Biochemist: The target is UPF0147 protein MsAm2_02490, from Methanosarcinaceae archaeon Am2.

Target sequence: MATDEYNETIAQCVMELDMIANDTSVPRNIRRSVTEIISILQNDNQELFLRATSGLSILSDVSSDPNLPMHTGTLIWSILGKLETIPPEV

Starting minibinder: SSSPTVTLEQVRELLLGFLERQKKRYSKIGDETAEKIIAALDEVVYVLENTDDPKEWIEVIRKALSVIDPGDILYKLLKRMLRQLEILEAQQ

In silico complex, binder last:
């Protein structure tokens, strides 16, 4: 079903964000923000589009942090792209 | 468990949190354009806090979009939420 595809997209984003959260070369404030995004994306009490949009909102703030390492920025850009594909609930 | 549905209250909560962060971002810029954007966002916040009608929310968000750069994250996320609001309104 289409919903299963979007749940898989969320799970992939969480896996990638978890790599950032455990990367000690990433500043602590960024790792904490990424951990918050993971919690938002895994909140089964919210609809997928709302989880994705809330995650996009915070992740875009992270992507503009001047202390963001370049390798992490590339991964964040990819994750933003994946979250953008989750459509509104009909 | 079954998929949750989107409610106006959930949209309100997400938008209010997002708009607060965006107003802080633009207040750091501090130029005339940023002031116009902040004023537009204040109007959106007022309507979100004082009405429960998705038609009114759609109208004020469309007005705010007219002063925001389409390439900016603020525009993109407001546009995403507008699409959800349009679906909710059509289902009334």
């Amino acid at each position: 079903m289409a919903t299963d595809e979007y749940n898989e997209t969320i799970a992939q984003c969480v896996m990638e964000l978890d790599m950032i959260a455990n990367d000690t070369s990433v500043p602590r404030n960024i790792r904490r923000s990424v951990t918050e995004i993971i919690s938002i994306l895994q909140n089964d009490n919210q609809e997928l589009f709302l989880r994705a949009t809330s995650g996009l909102s915070i992740l875009s703030d992270v992507s503009s942090d001047p202390n963001l390492p370049m390798h992490t920025g590339t991964l964040i850009w990819s994750i933003l792209g994946k979250l953008e594909t989750i459509p509104p609930e009909v | 468990s079954s998929s949750p549905t989107v409610t106006l209250e959930q949209v309100r909560e997400l938008l209010l949190g997002f708009l607060e962060r965006q107003k802080k971002r633009y207040s750091k810029i501090g130029d005339e354009t940023a002031e116009k954007i902040i004023a537009a966002l204040d109007e959106v916040v007022y309507v979100l806090e004082n009405t429960d009608d998705p038609k009114e929310w759609i109208e004020v968000i469309r007005k705010a979009l007219s002063v925001i750069d389409p390439g900016d994250i603020l525009y993109k996320l407001l546009k995403r939420m507008l699409r959800q609001l349009e679906i909710l309104e059509a289902q009334q």

Structural biologist: All structures and outcomes here are computed predictions of the interface, not measurements.

Biochemist: What does Lys76→Arg + Ile87→Val do to the binder?

Structural biologist: The modelled interface is essentially unchanged. Arg76 forms a salt bridge with target Glu84, where lysine had no stable partner. The shorter Val87, however, gives up isoleucine's packing against target Pro88 and Val90. Gain and loss may cancel, and the starting design remains the parent.

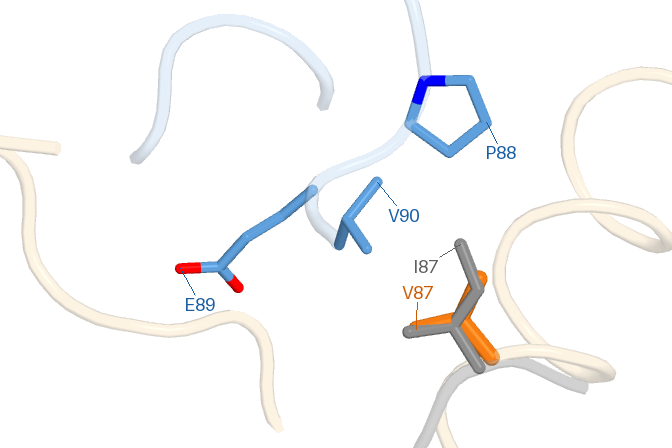
Ile87→Val near target Pro88, Glu89 and Val90, with the old side chain gray, the new one orange and target residues blue. These views use one predicted model apiece and draw its polar contacts as dashes; a bond that most other predictions lack is treated as absent in the text.

Biochemist: And Val6→Ile + Leu14→Ala + Gln84→Gly + Ile87→Val?

Structural biologist: The modelled interface deteriorates sharply. Leu14, on the binder's first helix, covered target Leu50, Thr53 and Ser54, whereas alanine only grazes Ser54. Binder positions 6 and 84 also lose their hydrogen bonds to target Glu89. With four swaps together, none can be singled out.

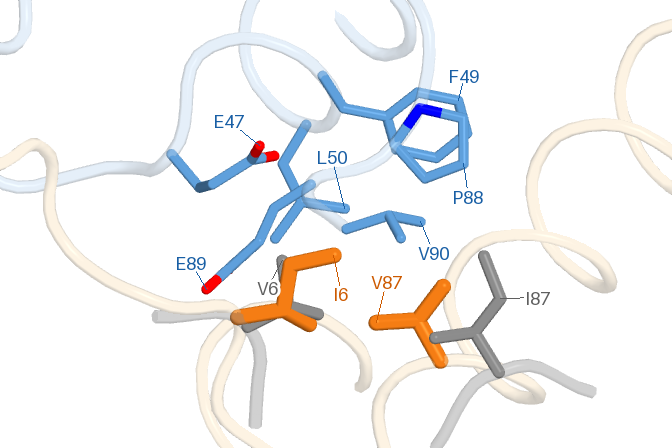
Val6→Ile + Ile87→Val, with target Glu47, Leu50, Pro88 and Glu89.

Biochemist: How about Arg21→Tyr + Met81→Gly?

Structural biologist: There is a large deterioration, and the binder cannot be placed reliably. In the parent, Arg21 hydrogen-bonds to target Ser57 and pairs with Asp61, while Met81 rests on target Thr53. Tyrosine lacks the charge and glycine lacks a side chain, so either could be responsible.

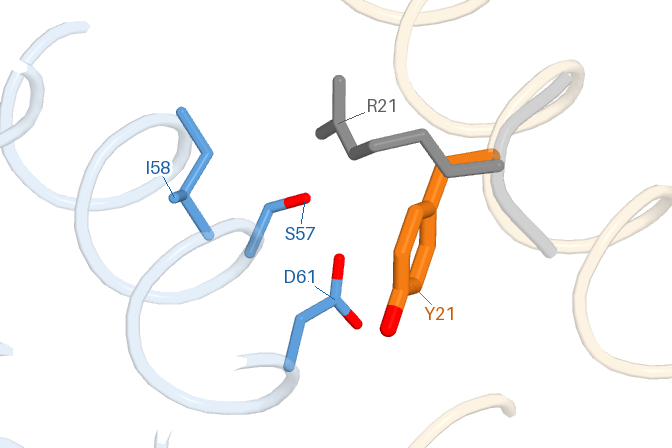
Arg21→Tyr overlaid on the parent's pose, beside target Ser57, Ile58 and Asp61.

Biochemist: What comes of Val6→Phe + Ile73→Leu?

Structural biologist: The modelled interface deteriorates severely. The parent's Val6, in the N-terminal loop, lies against target Glu47, Leu50 and Glu89, and its Ile73 meets target Ser60. Either new shape might fit poorly here, but this variant's placement is too uncertain for contacts to explain the result.

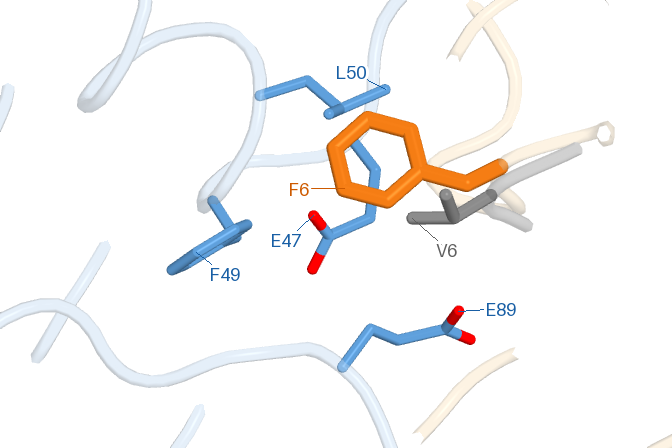
Val6→Phe superimposed on the parent's pose, near target Glu47, Phe49, Leu50 and Glu89.

Biochemist: And Pro4→Lys + Lys76→Arg?

Structural biologist: The modelled interface improves, and this variant becomes the parent. Arg76 again pairs with target Glu84. Lys4 loses proline's packing against target Asn45, Gln46 and Glu47 and approaches the target's positively charged Arg51, which looks unfavorable. Since the same salt bridge brought no net gain alongside Val87, the contacts don't fully explain the improvement.

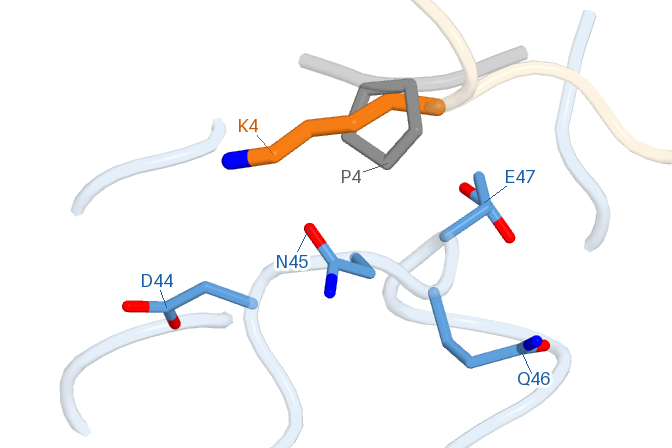
Pro4→Lys beside target Asp44, Asn45, Gln46 and Glu47.

Biochemist: From that parent, what about Val6→Asp + Gln22→Arg?

Structural biologist: The modelled interface deteriorates. Arg22 gains a hydrogen bond to target Ser60 and a salt bridge to Asp61, but Asp6 keeps none of valine's contacts. A carboxylate probably sits badly beside the target's hydrophobic Leu50 and acidic Glu47 and Glu89.

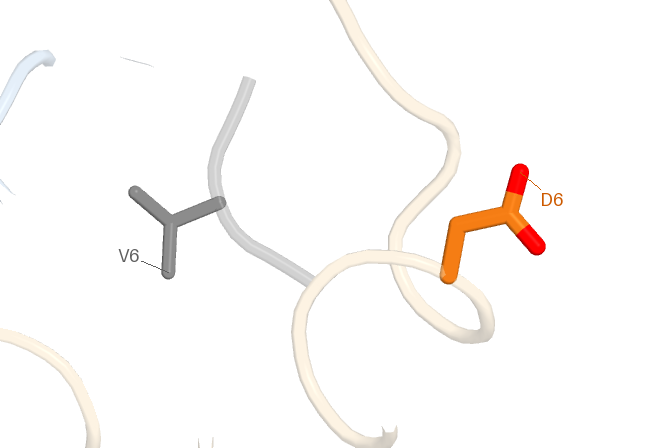
Val6→Asp, with the parent laid onto the variant's pose and no target residue near enough to draw.

Biochemist: What happens with Gln84→Phe + Gln91→Phe?

Structural biologist: That pair makes the modelled interface deteriorate greatly. On the binder's fourth helix, Phe84 lies against target Phe49, Leu50 and Pro88, but cannot make glutamine's hydrogen bond to the Glu89 backbone. Phe91 only brushes target Val90, as glutamine did. The added aromatic bulk apparently doesn't pay here.

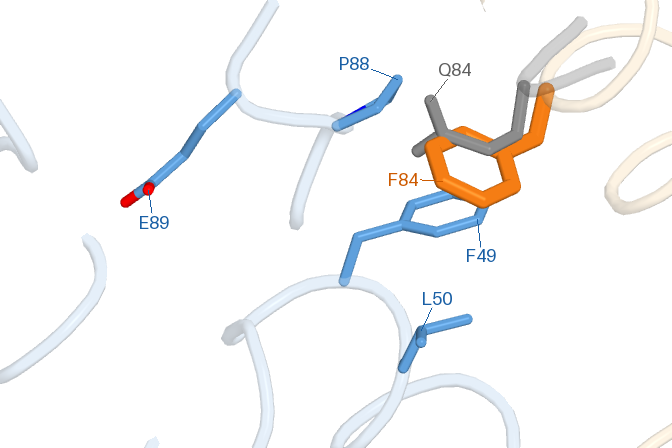
Gln84→Phe among target Phe49, Leu50, Pro88 and Glu89.

Biochemist: And Phe18→Leu + Arg21→Trp + Arg80→Glu + Met81→Val?

Structural biologist: The deterioration is large, leaving no trustworthy model of the complex. The parent's Arg80 hydrogen-bonds to target Thr53 and the backbone of Glu84 and Ile86. Glutamate cannot donate such bonds, and Trp21 cannot form a salt bridge with target Asp61. Both losses are plausible causes, though neither is isolated.

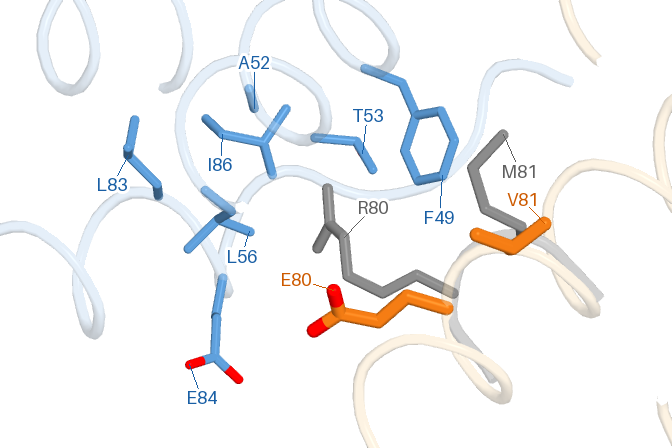
Arg80→Glu + Met81→Val overlaid on the parent's pose, with target Phe49, Thr53, Leu56, Glu84 and Ile86.

Biochemist: How does Arg76→Leu + Gln91→Glu fare?

Structural biologist: The modelled interface deteriorates. Leu76 still touches target Glu84, but without the salt bridge, and Glu91 loses a faint contact with target Val90. Both swaps make the binder more negative, which probably suits this acidic stretch of the target less well.

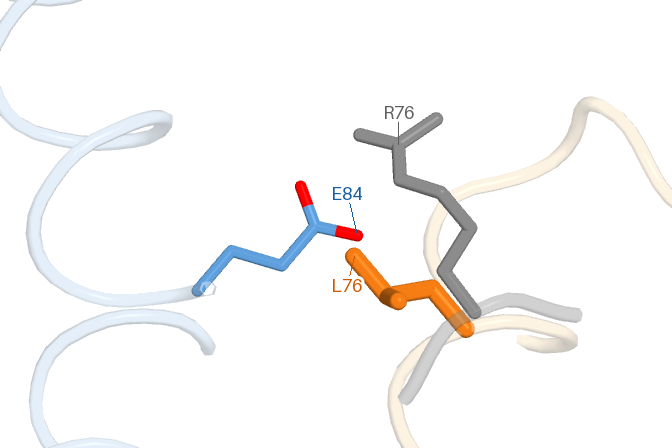
Arg76→Leu next to target Glu84.

Biochemist: What about Arg21→Lys + Ile73→His + Leu77→Met + Gln84→Tyr?

Structural biologist: Here too the modelled interface deteriorates. His73 and Tyr84 add hydrogen bonds to target Ser60 and Glu47 respectively, and Met77 keeps leucine's partners. But Lys21 loses arginine's bonds to target Ser57 and Asp61, suggesting that charge alone is insufficient. Binder Val6 also loses target Glu47 and Leu50, perhaps displaced by the tyrosine now lying against them.

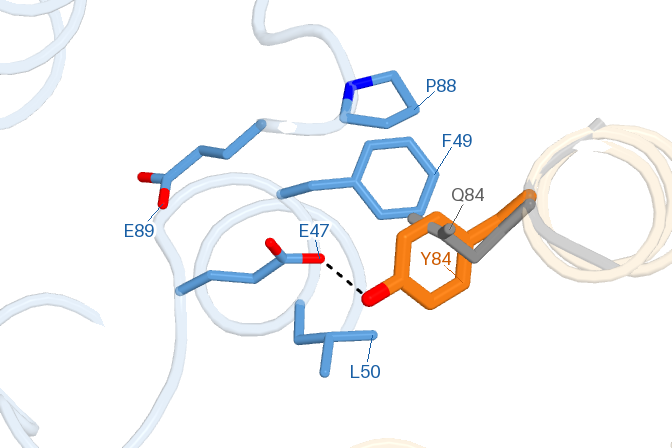
Gln84→Tyr with target Glu47, Phe49, Leu50 and Pro88.

Biochemist: And Phe18→Leu + Arg80→His?

Structural biologist: The modelled interface deteriorates markedly. Leu18 retains the contact with target Ser57. His80 still hydrogen-bonds to target Thr53, but loses Leu56 and the backbone bonds to Glu84 and Ile86. Histidine seems too short to span that site, although the leucine may contribute.

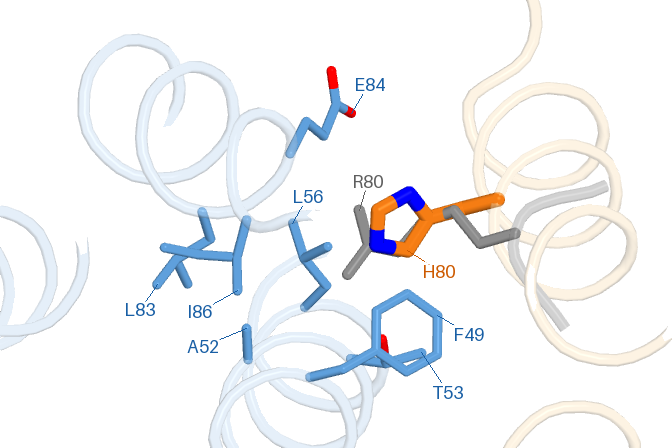
Arg80→His amid target Phe49, Thr53, Leu56, Glu84 and Ile86.

Biochemist: What does Gln84→Gly + Ile87→Val do?

Structural biologist: The modelled interface holds about level, so the parent stays. Gly84 gives up the backbone hydrogen bond to target Glu89 and most contact with Phe49 and Pro88. Val87 keeps target Pro88 but loses Val90. These contacts appear dispensable, which points toward Val6→Ile or Leu14→Ala as the trouble when they accompanied this pair.

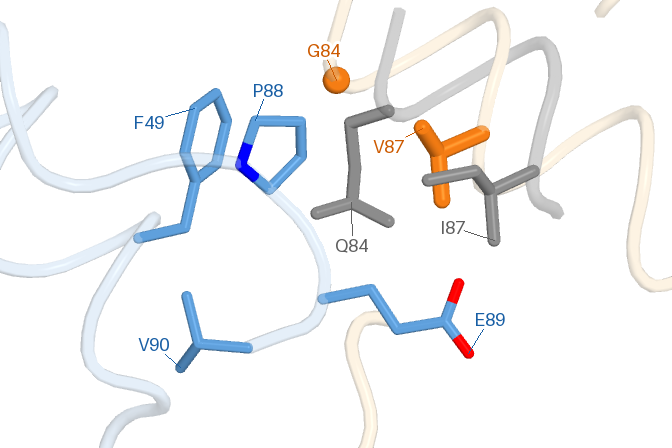
Gln84→Gly + Ile87→Val near target Phe49, Pro88, Glu89 and Val90.

Biochemist: And Leu14→Ile + Arg76→Asn?

Structural biologist: A steep deterioration of the modelled interface follows. Position 14 shifts from target Thr53 to Leu50, and binder Phe18 comes off target Ser57, so isoleucine's branching near the backbone may alter how the first helix sits. Meanwhile the short, neutral Asn76 forfeits the salt bridge to target Glu84.

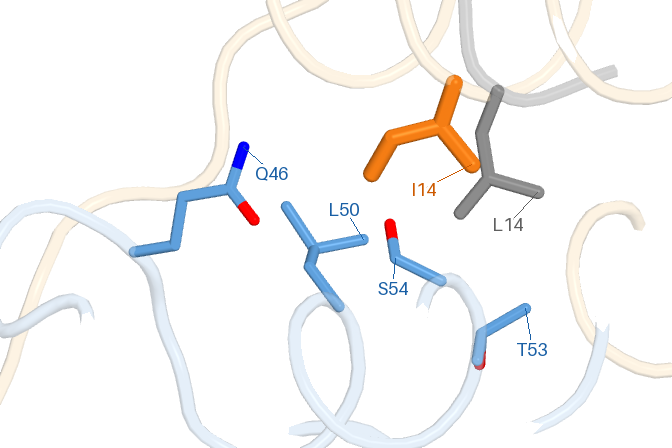
Leu14→Ile facing target Gln46, Leu50, Thr53 and Ser54.

Biochemist: How about Arg21→Tyr + Gln91→Ile?

Structural biologist: The modelled interface deteriorates badly, with no dependable placement for the binder. The parent's Gln91 hardly reaches the target, and both variants carrying Tyr21 end this way. Losing arginine's bonds to target Ser57 and Asp61 is therefore the likelier cause.

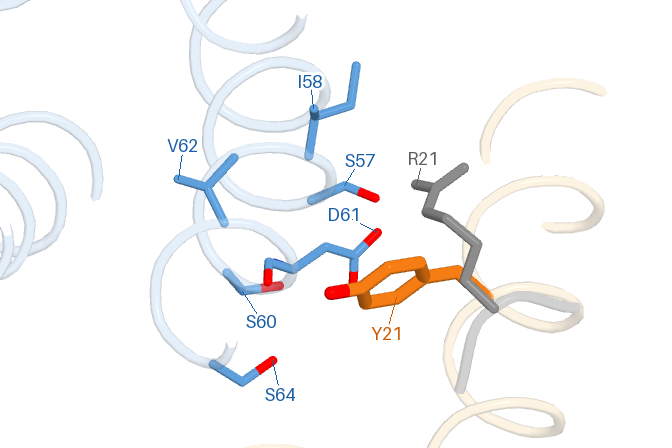
Arg21→Tyr laid onto the parent's pose, near target Ser57, Ser60, Asp61 and Ser64.

Biochemist: What follows from Leu14→Gln + Phe18→Lys?

Structural biologist: The modelled interface deteriorates substantially. Both new side chains hydrogen-bond to target Ser54, and Gln14 also to target Gln46, but binder Arg21 loses its bond to target Ser57. Polar groups must shed water to enter an interface, and these new bonds may not repay that cost.

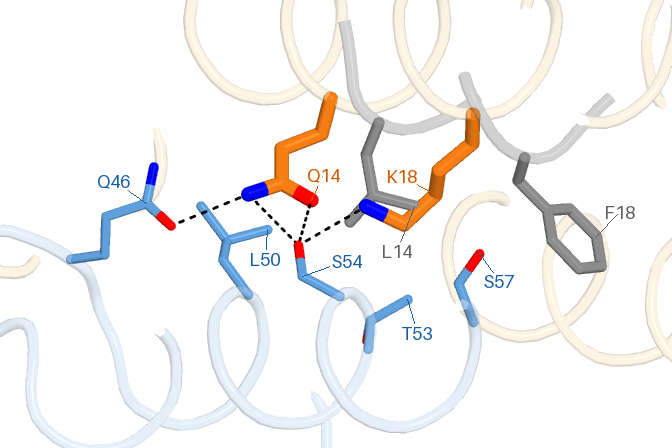
Leu14→Gln + Phe18→Lys, with target Gln46, Leu50, Thr53, Ser54 and Ser57.

Biochemist: And Thr5→Arg + Gln10→Glu?

Structural biologist: This improves the modelled interface, and both swaps are carried forward. Thr5 only skimmed target Glu47, whereas Arg5 reaches from the loop to form a salt bridge with target Glu89. Glu10 rests on target Leu50 just as glutamine did. The new charge pair is a plausible reason, but the swaps aren't separated.

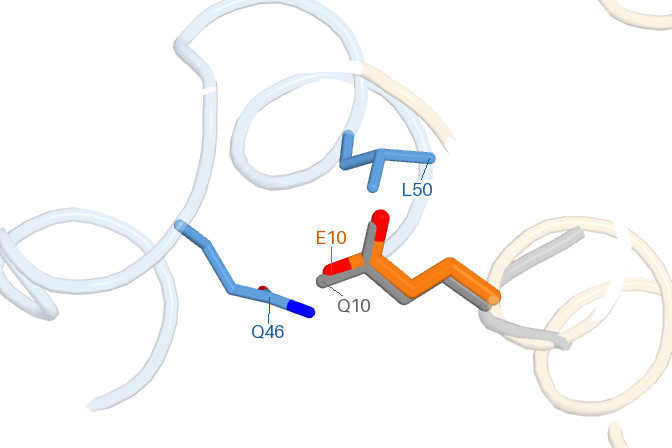
Gln10→Glu beside target Gln46 and Leu50.

Biochemist: What about Arg76→Lys + Gln84→Pro?

Structural biologist: The modelled interface deteriorates sharply. Lys76 fails to hold target Glu84, as in the starting design. Of glutamine's partners, Pro84 retains only target Phe49, and proline may distort the fourth helix. The salt bridge from binder Arg5 to target Glu89 disappears too.

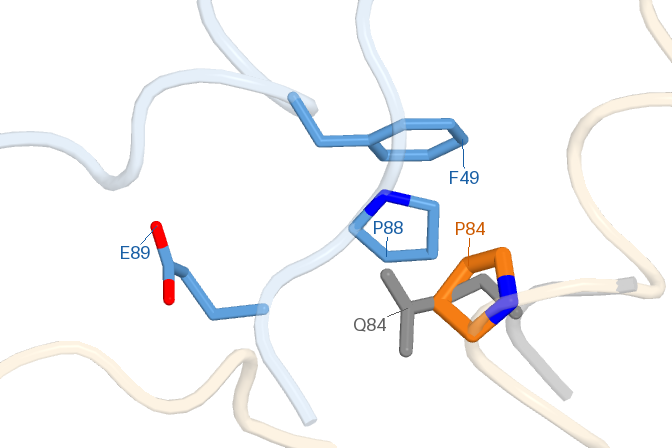
Gln84→Pro near target Phe49, Pro88 and Glu89.

Biochemist: And Lys4→His + Leu14→His + Gln84→Leu + Ile87→Val?

Structural biologist: Again the modelled interface deteriorates greatly. His4 loses the hydrogen bond that lysine makes to target Asp44's backbone in this parent. His14 adds one to target Ser54, Leu84 reaches target Leu50, and Val87 lets go of target Pro88. Binder positions 5, 6 and 84 all lose contacts with target Glu89, which may outweigh the gains.

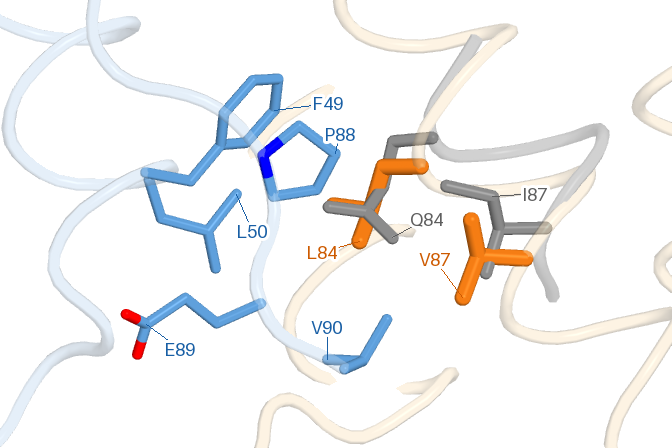
Gln84→Leu + Ile87→Val, with target Phe49, Leu50, Pro88, Glu89 and Val90.

Biochemist: What happens with Val6→Phe + Phe18→His + Gln84→Gly + Ile87→Val?

Structural biologist: The modelled interface improves, making this the new parent. Phe6 keeps target Glu47 and Leu50 and extends to Phe49 and Pro88, which Gly84 now scarcely touches. His18 adds a hydrogen bond to target Ser57. Val87 meets target Pro88 and Glu89, while binder positions 5 and 6 release that glutamate.

Phe6 fared poorly earlier, with Leu73 and with Gln84 still present, so glycine may make room for the ring. That remains an inference, since His18 could also contribute.

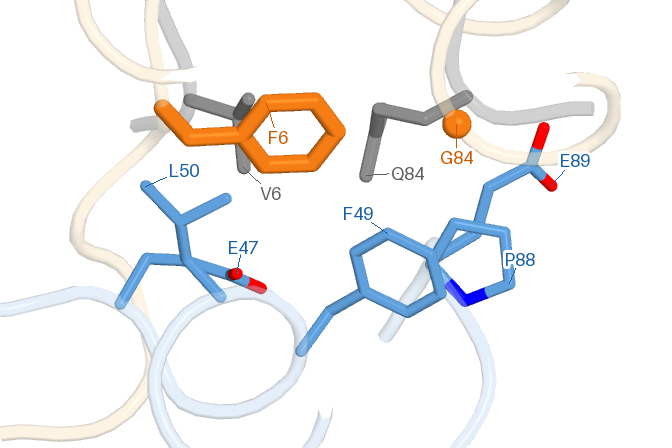
Val6→Phe + Gln84→Gly among target Glu47, Phe49, Leu50, Pro88 and Glu89.

Biochemist: Which design is best overall?

Structural biologist: That last variant, whose modelled interface is confidently predicted and greatly improved over the start. It carries Pro4→Lys + Thr5→Arg + Val6→Phe + Gln10→Glu + Phe18→His + Lys76→Arg + Gln84→Gly + Ile87→Val.

Final sequence: SSSKRFTLEEVRELLLGHLERQKKRYSKIGDETAEKIIAALDEVVYVLENTDDPKEWIEVIRKALSVIDPGDILYRLLKRMLRGLEVLEAQQ

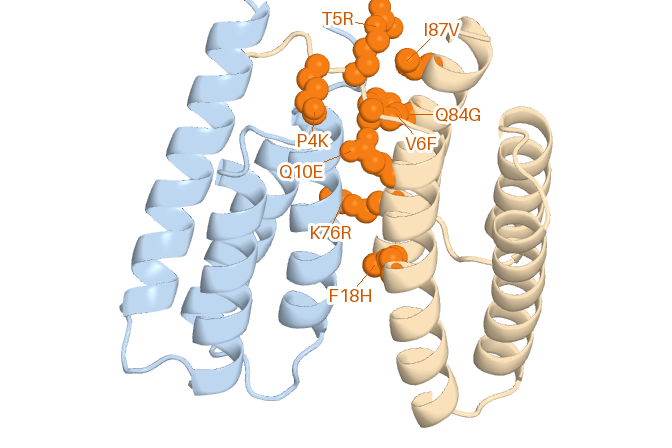
The whole final complex, with the target pale blue, the binder pale orange and side chains that differ from the start as orange spheres.

Biochemist: So what does this target want from a binder?

Structural biologist: The predictions favor three binder arginines: Arg21 for target Ser57 and Asp61, Arg76 for target Glu84, and Arg80 for target Thr53 and the backbone of Glu84 and Ile86. They also favor hydrophobic side chains at binder positions 14, 73, 77 and 81, mainly along the target helix from Leu50 to Ser60. A ring at binder position 18 suits target Ser57, with histidine adding a hydrogen bond. The target patch of Phe49, Leu50 and Pro88 is best served by binder Phe6 together with the tiny Gly84.

They disfavor replacing those arginines, an acid at binder position 6, departures from leucine at 14, and bulky hydrophobics or proline at 84. Because the swaps all come in groups, these preferences are firmer for combinations than for single residues.